# Mutants of a minibinder against a DUF2493 domain-containing protein

The target is a DUF2493 domain-containing protein. The structures and the binding verdicts below were all computed; nothing was measured.

Target sequence: MAPFRVVIAGSRQFSDFGLLCERLDALLANKLAQGFEVVVLSGACRGADALGERYAQERGFAVERFPAEWAAFGRSAGPVRNRSMAQACDAAVVFWDGVSRGTANMVSEAQAAGKPVRVVRV

Starting minibinder, the first reference: MDLFDIILKFLEEYSGLSKEKAKKYKEEYEKGGGKASVDELQDLLFQNSSHFSFSADEKAKKAYNKIFKELMEEQKKQ

Here is the predicted structure of the unmutated complex.
Amino acid sequence: MAPFRVVIAGSRQFSDFGLLCERLDALLANKLAQGFEVVVLSGACRGADALGERYAQERGFAVERFPAEWAAFGRSAGPVRNRSMAQACDAAVVFWDGVSRGTANMVSEAQAAGKPVRVVRV
Amino acid sequence: MDLFDIILKFLEEYSGLSKEKAKKYKEEYEKGGGKASVDELQDLLFQNSSHFSFSADEKAKKAYNKIFKELMEEQKKQ
């Protein structure tokens, strides 16, 4: 069964699990119908990352975590982690408040890696 | 050519969307008045995108990025 590795990311203030579930169920429906095994890639932060991990748990999807390596990279730890996720993923779904620079960076890294990106404004 | 038509052509050319499926999407679009929200356009693009071999398919990457940029510009207007 082939994996479909999807980044679920977004703002640390994002708290609407119902909206997240509604959007991800619809966005992943075709891949699931095609027999892909969904794997959620998470930056392991609070907010959208945590809700994405909960979504995966409730749907029986695997989670791969990409925590920022603060000690190694300092202020670059988040962007370095986001690049790694973008390179590893097949697609990204991002819940963005229009302000978060870390979330904007995730979009930019996925775009630079040539991965489809769905931006849900929240 | 509007953004909906551009997305359908992209999906047919680079993501394997069949002409029959594209025709059905076009019929539903016209039945709805020839209008689609940015959310609907993003959903169409994302749900029907295949994996891209971006190291081997720079044309697909460039075409996708142009569509995505326009979608983000339209999203700002909301």

1. The first mutant carried Ser49Gly, Phe52Val, Tyr64Ser and Phe68Tyr. In the reference, loop residue Ser49 lay against the target's Pro116, and Phe52 in helix 4 had no steady contact. In helix 5, Tyr64 packed on Pro116 and hydrogen-bonded to the backbone of the target's Val117, while Phe68 covered the target's Val107, Gln111, Val117 and Val119. Next to the reference, this mutant was predicted to bind the target far worse. Ser64 touched nothing steadily, and Gly49 had little left of Pro116. Tyr68 gained a hydrogen bond to the Val117 backbone but lost Val107 and Val119. Serine is probably too small to replace the tyrosine ring, though four mutations share the result.

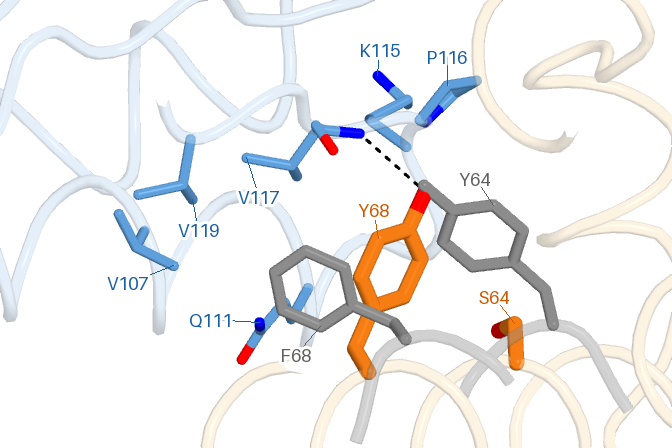
Phe68Tyr and Tyr64Ser near target residues Val107, Gln111, Lys115, Pro116, Val117 and Val119, with the old side chains gray, the new ones orange and the target's residues blue. In every panel, a dashed line is a polar contact in that particular model; some don't hold up in repeat predictions, and the text doesn't count them.

2. The next mutant combined Gln42Arg, Phe54Leu and Met72His. Gln42, in helix 3, packed on the target's Arg118 and hydrogen-bonded to the backbone of its Val119. Phe54, in helix 4, covered the target's Gly114 and Lys115, and Met72, in helix 5, sat on Val119. Owing to these mutations, the complex was predicted to weaken greatly. The model gave no reliable placement, so new contacts cannot be read. One likely contributor is Arg42, which would put a positive charge near the target's Arg118.

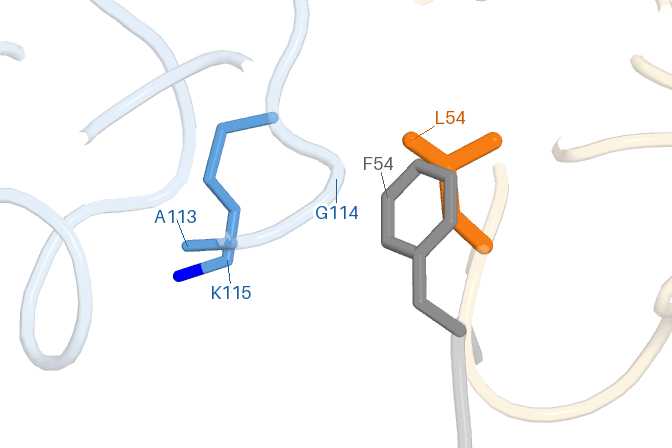
Phe54Leu, laid onto the earlier design's pose, near target residues Ala113, Gly114 and Lys115.

3. This mutant changed three helix 5 residues: Phe68Leu, Lys69Asn and Lys76Ala. Phe68 still covered the target's Val107, Gln111, Val117 and Val119, while Lys69 and Lys76 had no steady contact. Put simply, the three mutations were predicted to make the binder stick to the target more tightly, and the mutant became the reference. Leu68 kept Gln111 and Val117, and Asn69 hydrogen-bonded to the Gln111 side chain. Nearby, the binder's Asn65 gained a hydrogen bond to the Gln111 backbone. The polar amide of Asn69 probably suits Gln111, but the gain cannot be assigned to it alone.

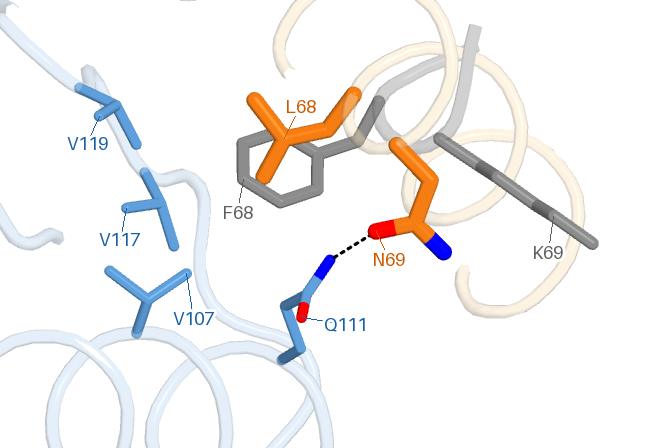
Phe68Leu and Lys69Asn near target residues Val107, Gln111, Val117 and Val119.

4. Ser50Pro, Phe52Tyr and Asn65Ser came next. Loop residue Ser50 packed on the target's Phe4, and Phe52 only grazed its Pro116. Asn65 packed on the target's Gln111 and hydrogen-bonded to its backbone. The mutant was predicted to engage the target less strongly than the reference did. Ser65 kept only a slight touch on Gln111, Pro50 lost Phe4, and Tyr52 had no steady contact. The binder's unchanged Ser53 gained a hydrogen bond to the Ala113 backbone. Serine is shorter than asparagine, which may explain the lost bond at position 65.

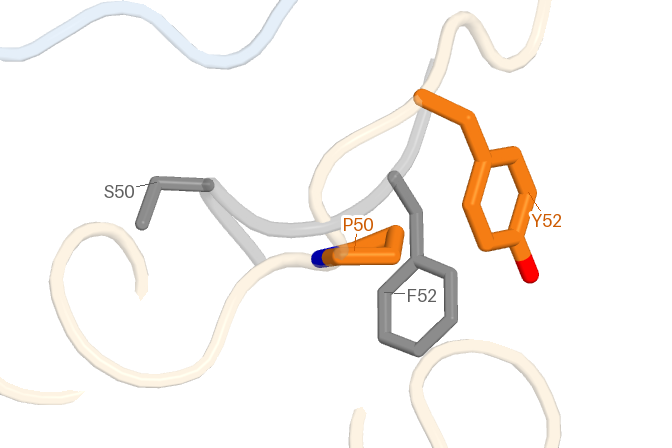
Ser50Pro and Phe52Tyr, with the old binder laid onto the new pose and no target residue close enough to be drawn.

5. Ser49Asn, Leu68Lys and Gln75Glu were then made on the same reference. Ser49 packed on the target's Pro116, Leu68 on its Gln111 and Val117, and Gln75, in helix 5, hydrogen-bonded to the backbone of Val119. Next to the reference, this mutant was predicted to bind far worse. No trustworthy pose came out, so the new contacts are unknown. Lys68 would place a charge where a greasy side chain had met Val117, a plausible part of the loss.

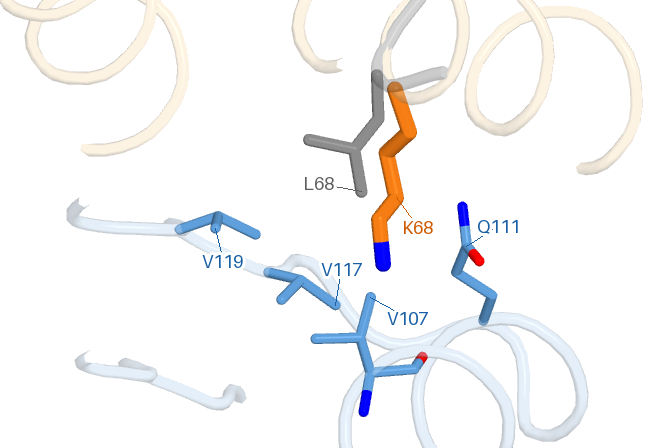
Leu68Lys, laid onto the earlier design's pose, near target residues Val107, Gln111, Val117 and Val119.

6. Asp43Thr, Ser50Gln, Ser55Ala and Asn69Tyr formed the next mutant. Asp43, in helix 3, made a salt bridge with the target's Arg118. Ser50 packed on Phe4, Ser55 in helix 4 skimmed Ala113 and Gly114, and Asn69 hydrogen-bonded to Gln111, all on the target. Owing to this set, the complex was expected to weaken greatly, and its geometry was too uncertain to interpret. Threonine has no charge to offer Arg118, which may have mattered, but the four mutations cannot be separated.

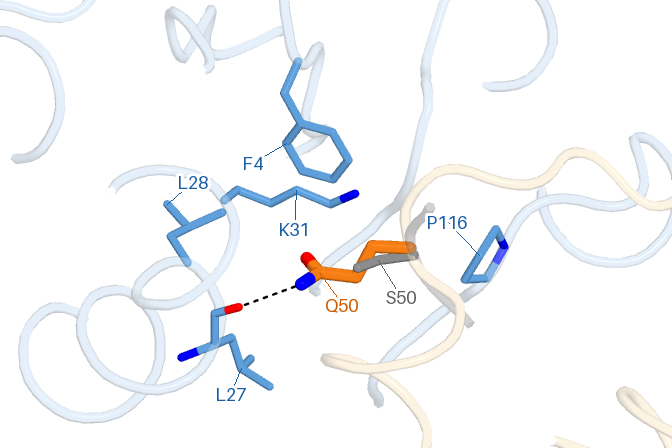
Ser50Gln near target residues Phe4, Leu27, Leu28, Lys31 and Pro116.

7. This mutant carried Asp5Glu, Lys24Glu, Gln47Ile and His51Ala. Asp5 and Lys24, in helices 1 and 2, lay away from the target. Gln47, in helix 3, hydrogen-bonded to the backbone of the target's Ala26, and His51, in helix 4, brushed its Lys31. Put simply, these mutations were predicted to make the binder stick more tightly, and all four were carried forward. Ile47 gave up the hydrogen bond and packed on the target's Leu27, while Ala51 settled on Asp90 and Lys115. A hydrophobic side chain plausibly suits Leu27. Glu5 and Glu24 still made no steady contact.

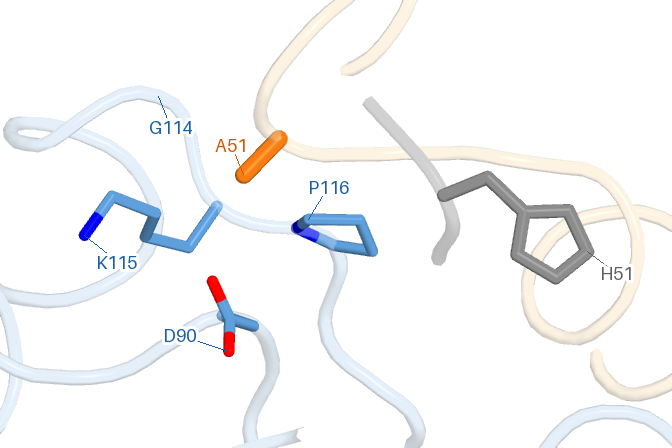
His51Ala, with the old binder laid onto the new pose, near target residues Asp90, Gly114, Lys115 and Pro116.

8. Phe54Leu returned, now with Ser55Gln and Gln75Arg. Phe54 packed on the target's Gly114 and Pro116, Ser55 had no steady contact, and Gln75 packed on Arg121 and hydrogen-bonded to the Val119 backbone. The mutant was predicted to engage the target more strongly than the reference did, and it became the new reference. Leu54 also reached Lys115. Gln55 packed on Gly114 and Lys115 and hydrogen-bonded to the Ala113 backbone, probably because it is longer than serine. Arg75 stayed on Arg121 but lost the Val119 bond, so its own effect is unclear.

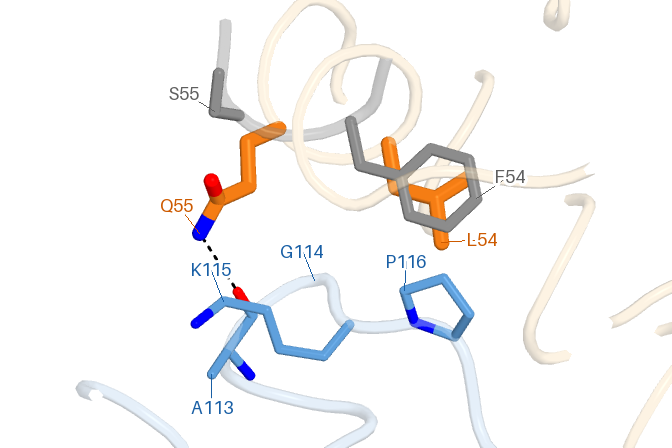
Phe54Leu and Ser55Gln near target residues Ala113, Gly114, Lys115 and Pro116.

9. Asp39Glu, Phe46Tyr, Gln55Glu and Asn69Phe followed. In helix 3, Asp39 held the target's Arg118 by a salt bridge and a backbone hydrogen bond, and Phe46 packed on the target's Leu27, Ala91, Val93, Pro116, Val117 and Arg118. Gln55 and Asn69 made the contacts described above. Next to the reference, this mutant was predicted to bind far worse, with no dependable pose to examine. Phenylalanine cannot make the side-chain hydrogen bond that Asn69 made to Gln111, which is one possible cause among four.

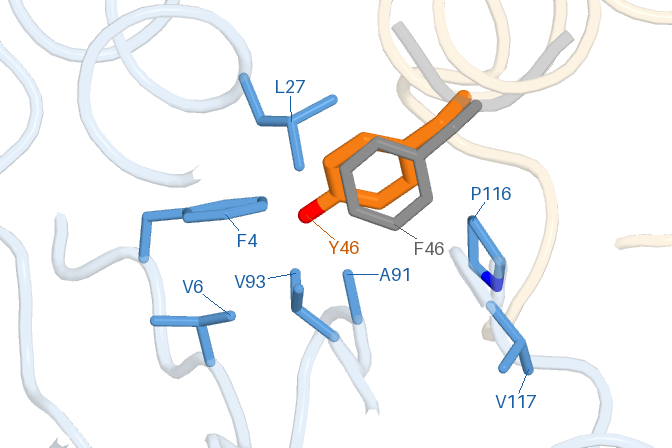
Phe46Tyr, laid onto the earlier design's pose, near target residues Phe4, Val6, Leu27, Ala91, Val93, Pro116 and Val117.

10. Phe46Pro, Ala51Phe and Asn65Val were combined next. Phe46 filled the same hydrophobic patch, Ala51 packed on the target's Asp90 and Lys115, and Asn65 packed on Gln111 and bonded to its backbone. Owing to these mutations, the complex was predicted to weaken greatly, and the model could not settle on an arrangement. Proline tends to disrupt helices, and position 46 lies in one, so it is a reasonable suspect.

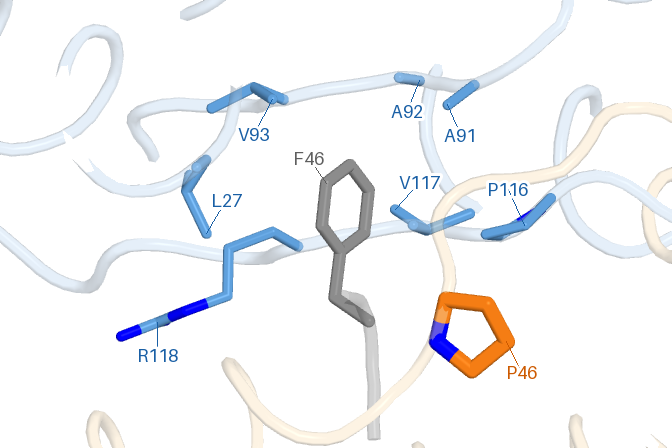
Phe46Pro, laid onto the earlier design's pose, near target residues Leu27, Ala91, Ala92, Val93, Pro116, Val117 and Arg118.

11. Gln42Glu, Gln55His and Leu68Asn were tried together. Gln42 packed on and hydrogen-bonded to the target's Arg118, and also bonded to the Val119 backbone. Gln55 held Ala113, Gly114 and Lys115, and Leu68 packed on Gln111 and Val117. Put simply, this set was predicted to make the binder stick to the target far less tightly. Glu42 formed a salt bridge with Arg118 but lost the Val119 bond. His55 kept only its bond to Ala113, and Asn68 exchanged its packing for a bond to the Val117 backbone. Losing leucine's hydrophobic cover may have outweighed the added polar contacts.

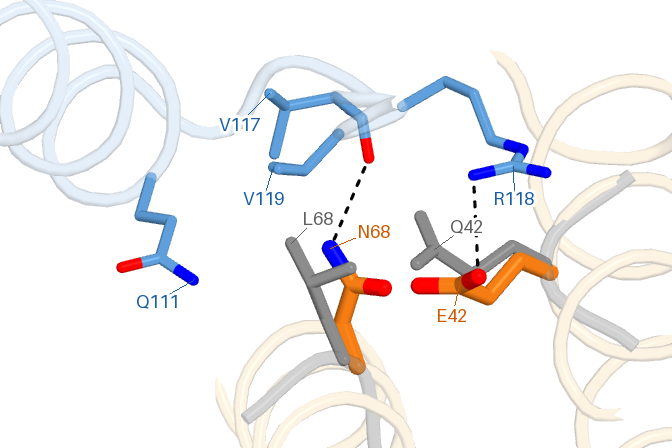
Gln42Glu and Leu68Asn near target residues Gln111, Val117, Arg118 and Val119.

12. The next set was Ala51Ile, Tyr64Phe, Asn65Ile and Arg75Glu. Ala51 packed on the target's Asp90 and Lys115, Tyr64 on Pro116, Asn65 on Gln111 and Arg75 on Arg121; Tyr64 and Asn65 also bonded to the backbones of Val117 and Gln111. The mutant was predicted to engage the target far less strongly than the reference did. All four positions kept their packing, and Ile51 added Pro116. However, Phe64 and Ile65 cannot make the lost side-chain hydrogen bonds, a likely part of the cost. The bonds from Gln55 and Asn69 disappeared too.

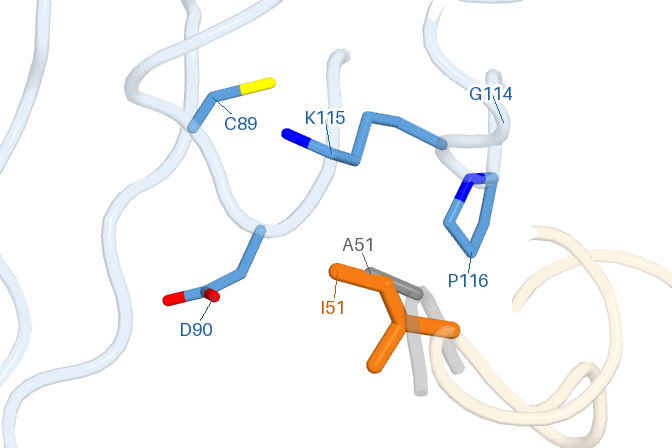
Ala51Ile near target residues Cys89, Asp90, Gly114, Lys115 and Pro116.

13. Gln42Trp, Asp43Gln and Asn65Tyr altered three polar contacts: Gln42 with the target's Arg118 and Val119, Asp43 with Arg118, and Asn65 with Gln111. Next to the reference, this mutant was predicted to bind far worse, and no convincing pose emerged. Gln43 is neutral and cannot keep the salt bridge to Arg118, which may account for some of the loss.

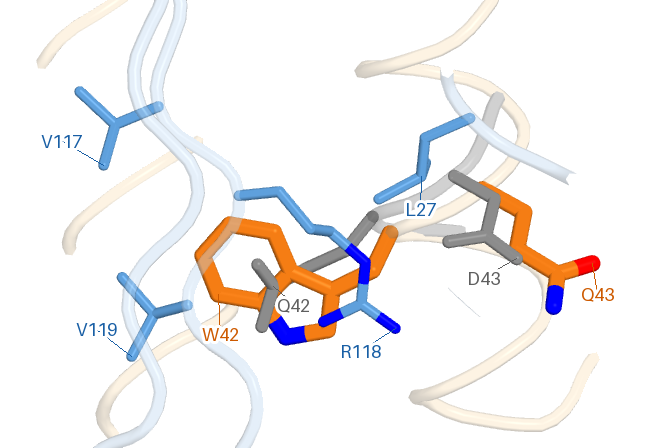
Gln42Trp and Asp43Gln, laid onto the earlier design's pose, near target residues Leu27, Val117, Arg118 and Val119.

14. Lys31Ala, Phe46Trp and Gln55Ser came next. Lys31, in helix 2, had no steady contact, whereas Phe46 filled its patch and Gln55 held Ala113, Gly114 and Lys115. With these mutations, the complex was predicted to hold about as well as before, and the reference was kept. Trp46 retained every Phe46 contact, added the target's Phe4, and hydrogen-bonded to the backbones of Ala92 and Pro116. Ser55 was left with slight touches. The larger aromatic ring may have offset the shorter side chain at 55.

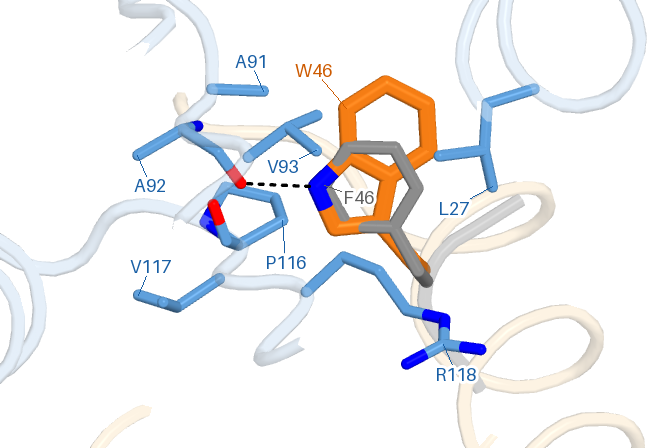
Phe46Trp near target residues Leu27, Ala91, Ala92, Val93, Pro116, Val117 and Arg118.

15. Asp39Asn, Phe46Met and Leu68Ala replaced the Arg118 salt bridge partner, the aromatic residue on the hydrophobic patch and the leucine on Gln111 and Val117. Put simply, they were predicted to make the binder stick to the target far less tightly. The pose was too poorly defined to show what replaced those contacts. Asparagine lacks the negative charge that Asp39 offered Arg118, one plausible reason among three.

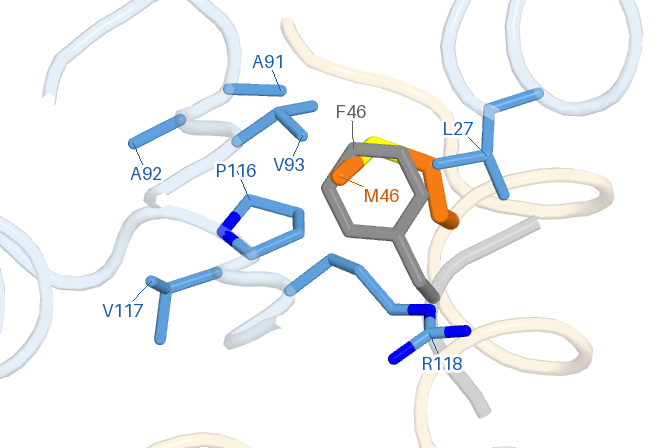
Phe46Met near target residues Leu27, Ala91, Ala92, Val93, Pro116, Val117 and Arg118.

16. Gln42Arg was tested again, with Ile47Met and Lys61Met. Gln42 contacted the target's Arg118 and Val119, and Ile47 packed on Leu27. Lys61, in helix 5, packed on Gly114 and hydrogen-bonded to the Ala112 backbone. The mutant was predicted to engage the target far less strongly than the reference did, again without a usable pose. Methionine at 61 cannot replace lysine's hydrogen bond, which may have contributed.

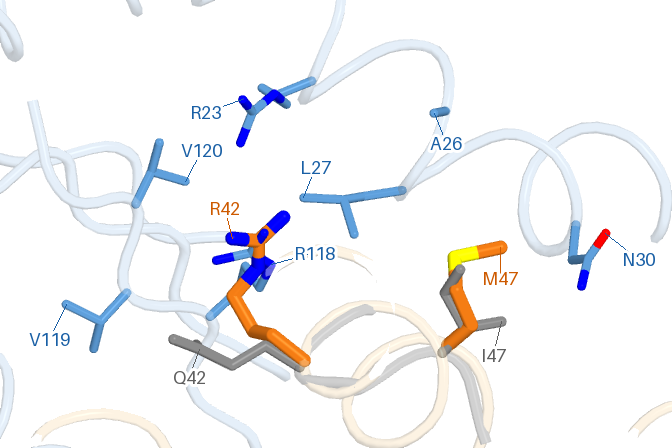
Gln42Arg and Ile47Met, laid onto the earlier design's pose, near target residues Arg23, Ala26, Leu27, Asn30, Arg118, Val119 and Val120.

The overall best was the mutant from paragraph 8, predicted to bind far better than the starting design.

Final sequence: MDLFEIILKFLEEYSGLSKEKAKEYKEEYEKGGGKASVDELQDLLFINSSAFSLQADEKAKKAYNKILNELMEERAKQ

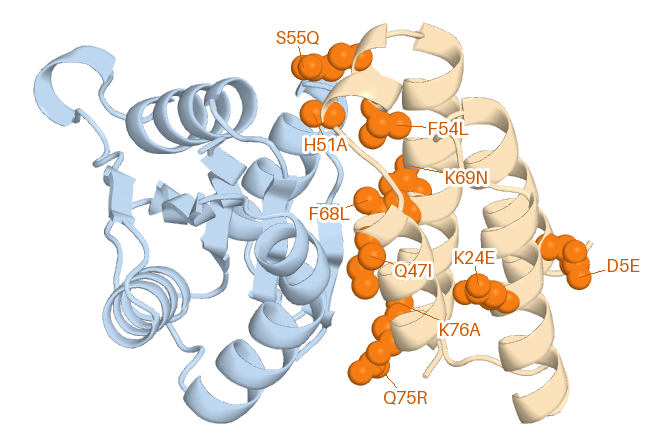
The whole final complex, with the target pale blue, the binder pale orange and the side chains that differ from the start shown as orange spheres.

The predictions favor a binder that meets this target with three kinds of surface. Helix 3 carries the first. Asp39 and Asp43 supply negative charge to the target's Arg118, and every replacement there, even Glu39, came in a much weaker set. Gln42 is best left alone: arginine, glutamate and tryptophan all sat in far weaker mutants. Position 46 wants a large aromatic side chain against Leu27, Ala91, Val93 and Pro116. Phenylalanine and tryptophan both held up, while tyrosine, proline and methionine appeared only in losing sets. Isoleucine at 47 looks suitable beside Leu27.

The second surface is helix 4, where Ala51, Leu54 and Gln55 cover Asp90 and the Gly114 to Pro116 loop. Leu54 failed in one set and succeeded in another, so its value depends on company or remains unresolved.

The third is helix 5, which needs side chains that combine packing with hydrogen bonds: Lys61 to Ala112, Tyr64 to Val117, and Asn65 and Asn69 to Gln111. Leucine is favored at 68, where tyrosine, lysine, asparagine and alanine all accompanied large losses.

What to avoid, on this evidence, is extra positive charge near Arg118, polar or shrunken side chains at 68, and purely hydrophobic replacements at 64, 65 and 69. Because every mutant combined several mutations, these remain leanings, not proof about any single residue.